# Fitting a minibinder to a DUF995 protein from Dechloromonas

This site on a DUF995 domain-containing protein from Dechloromonas poses a mixed chemical problem. Its strands and loops set basic side chains among acidic and aromatic ones, so a binder has to balance charge, hydrogen bonding and nonpolar packing. All structures and binding effects here are computed predictions, not measurements.

Target sequence: MRNNVLATISLLVVLGARADEAGTKVTGEELRKLVTGANVTHVNKFGSLRRWTNEPDGSLLAWSSNQKHGSATAAPRSAHGKWSINDEGKYCIEIDWKRDDEKWCAAIIKATDGNYYLSSVDPSRKIEFAK

Starting binder: MERRRRRKEFYIELIYALVEKLIEIADDEELEYIDEIVSQIDSDDDPSEEDVKRHIRELMELLEEIQ

Computed backbone of the complex, before any changes:
Amino acid sequence: MRNNVLATISLLVVLGARADEAGTKVTGEELRKLVTGANVTHVNKFGSLRRWTNEPDGSLLAWSSNQKHGSATAAPRSAHGKWSINDEGKYCIEIDWKRDDEKWCAAIIKATDGNYYLSSVDPSRKIEFAK
Amino acid sequence: MERRRRRKEFYIELIYALVEKLIEIADDEELEYIDEIVSQIDSDDDPSEEDVKRHIRELMELLEEIQ
């Protein structure tokens, strides 16, 4: 019998908390200072590592490394793109990948653990901004 | 607002179901394409229903290409 039951029961109380209650939106000048010039790291829901730098002129060069099958042999790929902060105070990305463009906007949430998240506090939404 | 939000959530769950099937048969290049789509849906604060439907179409087209 796989025993994740105790962790699940404990996490039900935590998972019952709304994402808004777990963190605070980063807005205004604080958001600009956080993202401008930052080295960004994000791992998506399926384990794909993404990295780029938010250049001051709004440009970026992104790298992605897919580790879907637990293999470290997949070659990384790169693409140029753009970042911005829109009129709603959301962090926005466009990355011009080979087959199609990747575009999204998200509020940046600073959680009580000190980490940053896209939209809501969730492990798959964690995003790092380093200087 | 509530009915539209629930419909969009259903479409997003359909995307994840398609992705689960596709990743079992996709090659490395196709997996990167799937990752691009997943990142857009998972990272976006409020993707439009139009974009979500477009992504479903893209995944269905990919499934047809592989088979």

The 67-residue binder engages mainly through its second helix and the following loop. Each mutant makes one substitution in the running best, initially the starting binder, and is compared with it.

## 1. Tyrosine 33 to histidine

Predicted binding is weaker. Both rings lie against the target's Arg99 from the second helix, so the contacts do not explain the difference. Possibly the smaller, more polar imidazole makes a poorer partner for arginine.

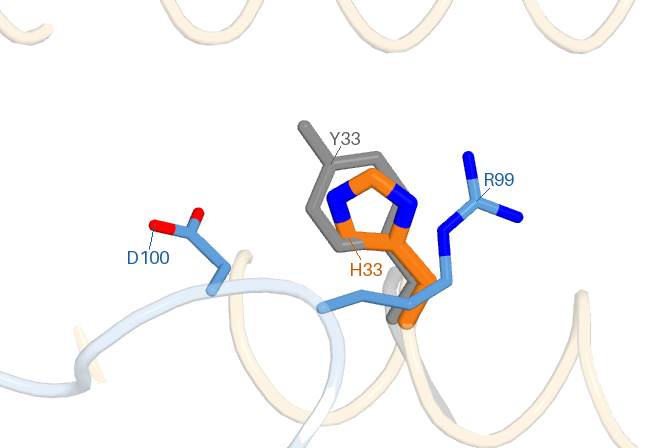
Tyrosine 33 to histidine near target Arg99 and Asp100, with the old side chain gray, the new one orange and target residues blue. Each close-up shows one of several predicted models, with close polar atoms joined by dashes; only those that persist from model to model count as bonds in the text.

## 2. Glutamate 29 to isoleucine

The calculation disfavors this mutant, and its placement on the target becomes uncertain. Glu29, in the second helix, only grazes the target's Lys98. An acid may suit that basic neighborhood better than a hydrocarbon, though so faint a contact is thin evidence.

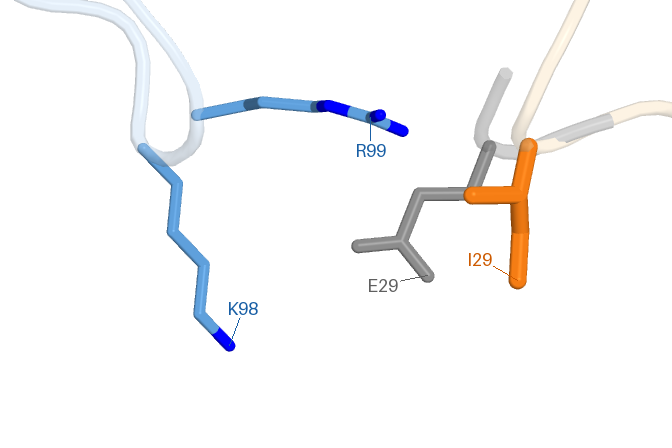
Glutamate 29 to isoleucine, with target Lys98 and Arg99.

## 3. Aspartate 44 to histidine

Computed binding goes down. Asp44, in the loop after the second helix, rests against the target's Trp104. With histidine there is no reliable binding geometry, so the cause remains open.

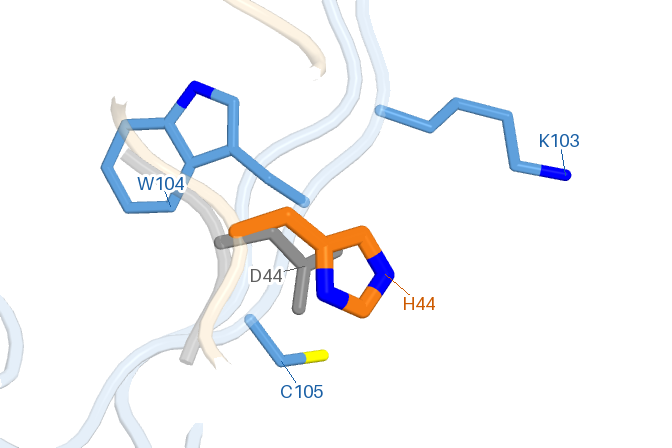
Aspartate 44 to histidine, with target Lys103, Trp104 and Cys105.

## 4. Aspartate 45 to threonine

This substitution is predicted to be strongly deleterious, and the complex cannot be modelled with confidence. In the binder's loop, Asp45 forms a salt bridge with the target's Lys90, touches Ala106, hydrogen-bonds to Ser119 and pairs backbones with Cys105. Threonine removes the charge and branches close to the backbone; this mutant alone cannot tell us which matters.

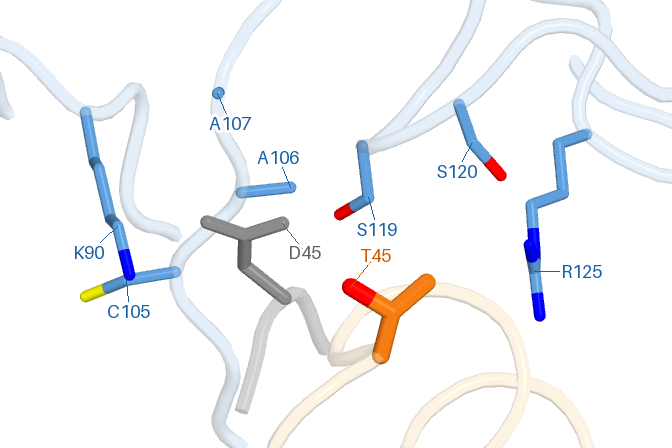
Aspartate 45 to threonine, with target Lys90, Cys105, Ala107 and Ser119.

## 5. Glutamate 32 to alanine

The change is predicted to be about neutral, so it is not kept. Truncating this second-helix residue removes a hydrogen bond to the target's Asn66 and a salt bridge to Arg77, while packing and a backbone hydrogen bond with Arg77 survive. The binder's Asp35 also loses a backbone hydrogen bond to target Arg50. The carboxylate seems dispensable, a reminder that a modelled salt bridge need not contribute much.

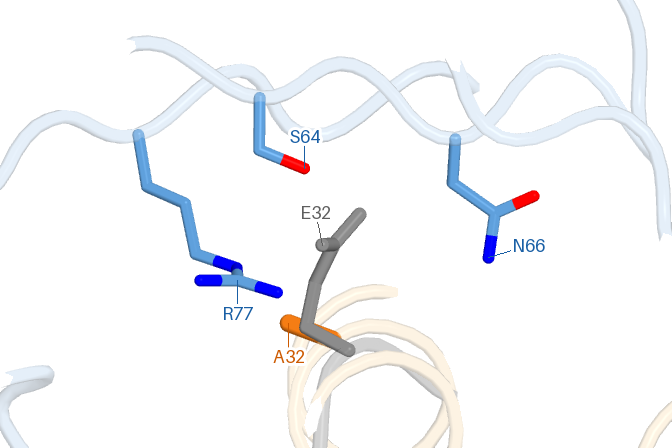
Glutamate 32 to alanine, with target Ser64, Asn66 and Arg77.

## 6. Aspartate 44 to proline

The modelled interface deteriorates. Proline keeps the contact with the target's Trp104 and adds Ala106 and Leu118, but the binder's second helix trades partners. It gains contacts with target Ser64 and Arg99 while losing hydrogen bonds to Arg50 and Asn44 and packing against Glu102. Since histidine also fares worse, aspartate's charge or compact polar shape may matter here.

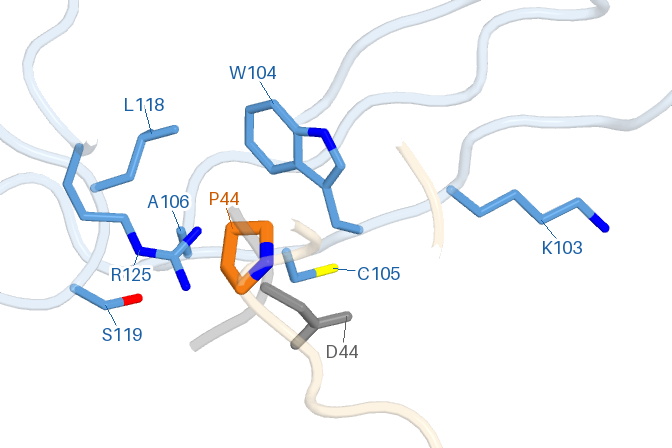
Aspartate 44 to proline, with target Trp104, Ala106 and Leu118.

## 7. Aspartate 45 to serine

Predicted binding is stronger, and this mutant becomes the running best. Serine gives up the salt bridge and the Ala106 contact, but still touches the target's Lys90 and keeps the bonds to Cys105 and Ser119. It adds hydrogen bonds to the target's Ala107 backbone and, through its own backbone, to Ser119, which the binder's Ser43 backbone now engages too.

Charge is evidently not required. Threonine also has a hydroxyl, so its extra methyl group is the likely trouble in a spot that seems to favor unbranched polar residues.

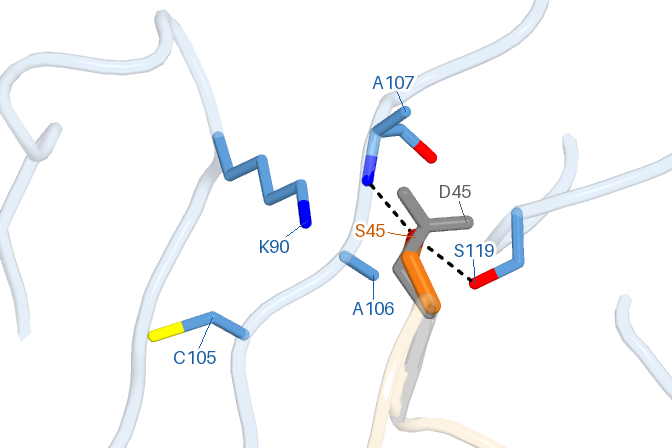
Aspartate 45 to serine, with target Lys90, Cys105, Ala107 and Ser119.

## 8. Aspartate 35 to proline

Computed binding drops sharply, with no dependable placement of the binder. In the running best, Asp35 hydrogen-bonds to the target's Asn44 and Ser48 and forms a salt bridge with Arg50. Proline cannot supply that chemistry and, lacking an amide hydrogen, probably disrupts the second helix as well.

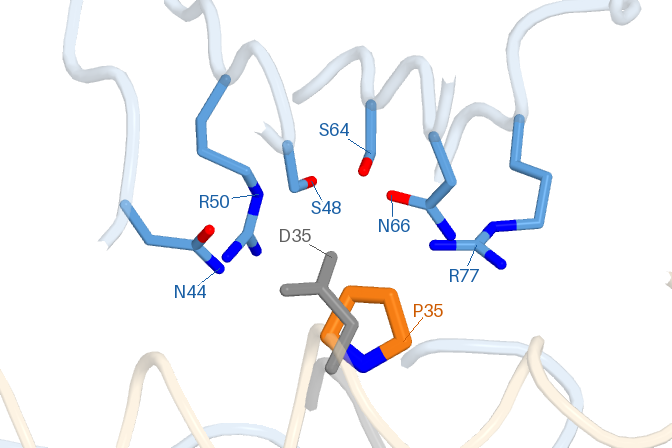
Aspartate 35 to proline, with target Asn44, Ser48, Arg50 and Arg77.

## 9. Tyrosine 33 to phenylalanine

The modelled interface improves greatly, giving a new running best that retains Ser45. Without the hydroxyl, the ring still lies on the target's Arg99 and now also meets Asp100. Elsewhere, binder Gln40 gains packing against target Lys103 and binder Asp42 against Arg125, while binder Val19 loses touch with target Phe46.

Phenylalanine outdoes tyrosine, which outdoes histidine, suggesting a preference for a nonpolar ring. The modest contact changes do not fully explain the size of the gain.

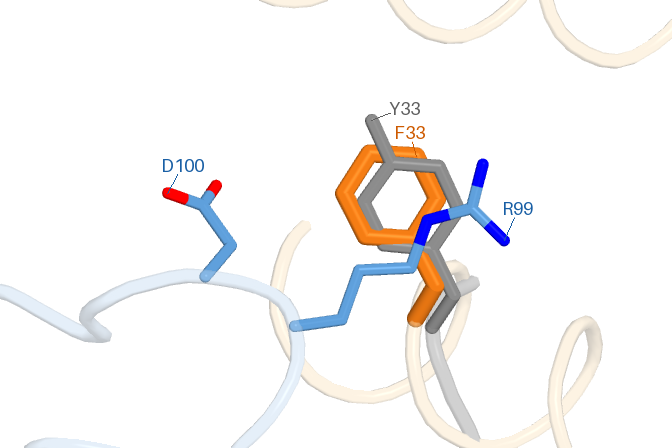
Tyrosine 33 to phenylalanine, with target Arg99 and Asp100.

## 10. Serine 43 to asparagine

The calculation favors this substitution, which joins Phe33 and Ser45 in the running best. At the end of the second helix, asparagine preserves serine's packing against the target's Trp104 and backbone hydrogen bond to Ser119. It adds a hydrogen bond to target His42 and contact with Leu118, plausibly because the amide reaches farther than a hydroxyl.

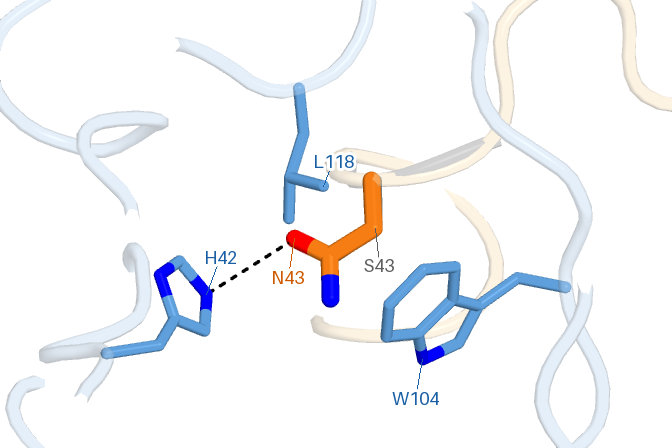
Serine 43 to asparagine, with target His42, Trp104 and Leu118.

## 11. Aspartate 35 to phenylalanine

Predicted binding weakens. Asp35 by now forms salt bridges with the target's Arg50 and Arg77, hydrogen-bonds to Asn44 and Ser48, and touches Phe46. The ring packs against Phe46, Ser48 and Asn66 but forfeits those polar bonds.

Nearby contacts reshuffle too: binder Glu32 gains a salt bridge to target Arg77, while binder Ile34 leaves target Phe46. Together with the proline result, this suggests that the carboxylate is valuable between these arginines.

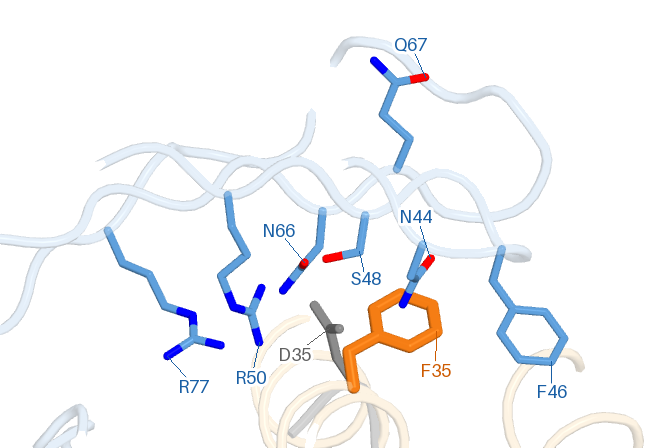
Aspartate 35 to phenylalanine, with target Asn44, Phe46, Ser48, Arg50 and Arg77.

## 12. Glutamate 65 to aspartate

Computed binding is essentially unchanged, and the running best stands. Glu65, in the third helix, merely brushes the target's Arg99, and the shorter acid makes no lasting contact. There appears to be little to lose here.

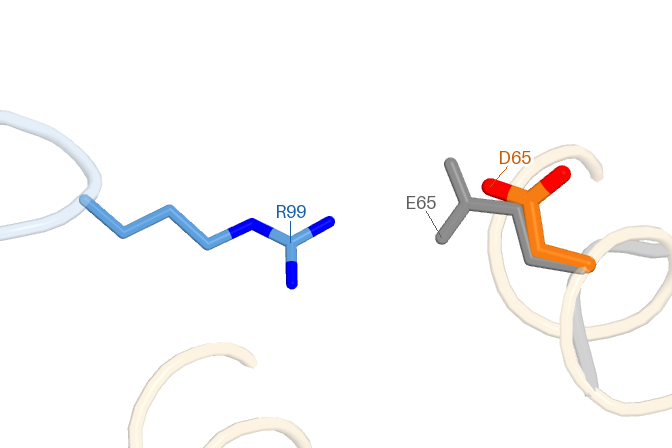
Glutamate 65 to aspartate, with target Arg99.

## 13. Glutamine 40 to serine

The calculation strongly disfavors this mutant. From the second helix, Gln40 lies along the target's Glu102 and Lys103 and hydrogen-bonds to the Lys103 backbone. Serine keeps that bond but loses the packing.

The helix gains hydrogen bonds to target Asp100 and Arg50, yet loses contacts with Arg77, Lys45 and Ser124. Glutamine's length may help seat the whole helix, which a hydrogen bond alone apparently cannot do.

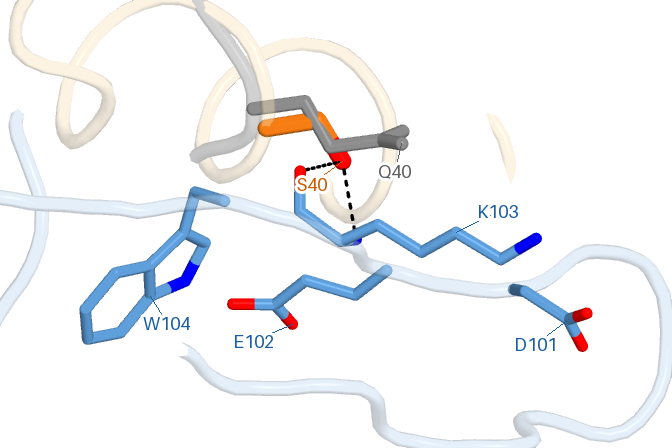
Glutamine 40 to serine, with target Glu102 and Lys103.

## 14. Glutamate 2 to methionine

The predicted effect is negligible, so Glu2 stays. Neither side chain makes persistent contact with the target from the start of the first helix, which fits the outcome.

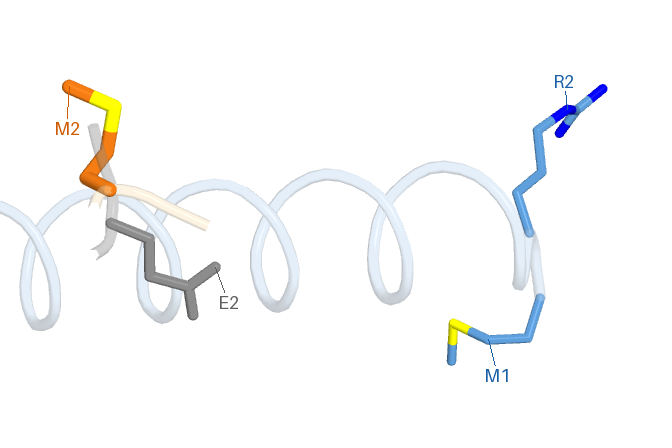
Glutamate 2 to methionine, with target Met1 and Arg2.

## 15. Glutamate 29 to aspartate

Predicted binding holds about level, and the substitution is not adopted. Either acid just skims the target's Lys98. Given the isoleucine result, charge or polarity seems to matter more than length.

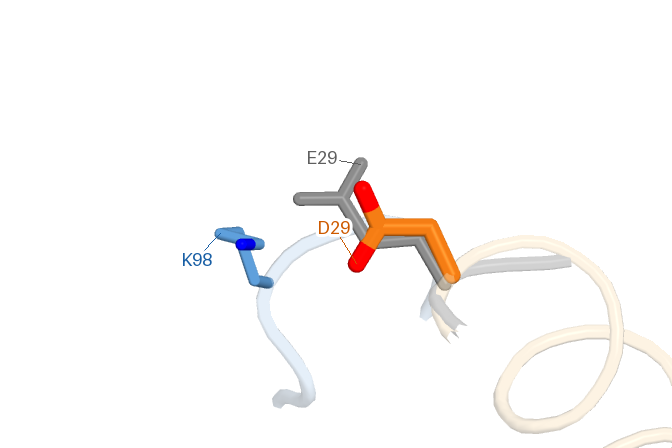
Glutamate 29 to aspartate, with target Lys98.

## 16. Aspartate 28 to tyrosine

This mutant is predicted to be roughly neutral and is not carried forward. Asp28, early in the second helix, hydrogen-bonds to the side chain and backbone of the target's Ser71, whereas tyrosine finds no stable partner. Binder Glu32 gains a salt bridge to target Arg77, which may compensate, or the Ser71 bonds may simply be worth little.

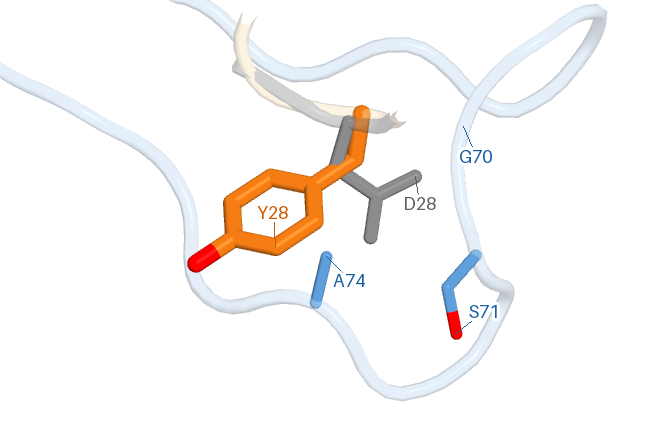
Aspartate 28 to tyrosine, with target Gly70, Ser71 and Ala74.

## What this target wants from a binder

The best design combines tyrosine 33 to phenylalanine, serine 43 to asparagine and aspartate 45 to serine. Its predicted binding is far stronger than the starting binder's, and its interface is modelled with confidence.

Final binder: MERRRRRKEFYIELIYALVEKLIEIADDEELEFIDEIVSQIDNDSDPSEEDVKRHIRELMELLEEIQ

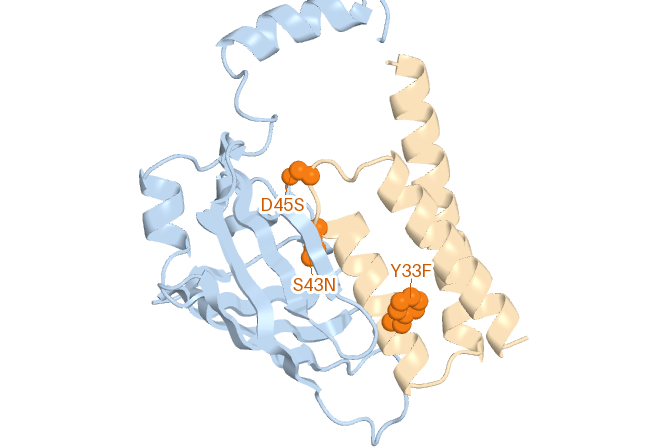
The final complex, with the target pale blue, the binder pale orange and the side chains that differ from the start as orange spheres.

The predictions favor an interface carried by the binder's second helix and the following loop. Along the helix, they favor a nonpolar aromatic at 33 against target Arg99, a carboxylate at 35 between Arg50 and Arg77, a long polar side chain at 40 along Glu102 and Lys103, and an amide at 43 reaching His42. In the loop, they favor aspartate at 44 beside target Trp104 and a small, unbranched hydroxyl residue at 45 near Ala107 and Ser119.

The binder's Val19, Ile23, Leu31, Ile34 and Val38 surround target Phe46 in the model, although their contribution is untested. Binder positions 2, 28, 32 and 65 tolerate the substitutions tried, and 29 accepts either acid.

The calculations argue against histidine at 33 or 44, proline at 35 or 44, isoleucine at 29, threonine at 45, shortening Gln40 to serine, and trading the polar bonds of Asp35 for aromatic packing.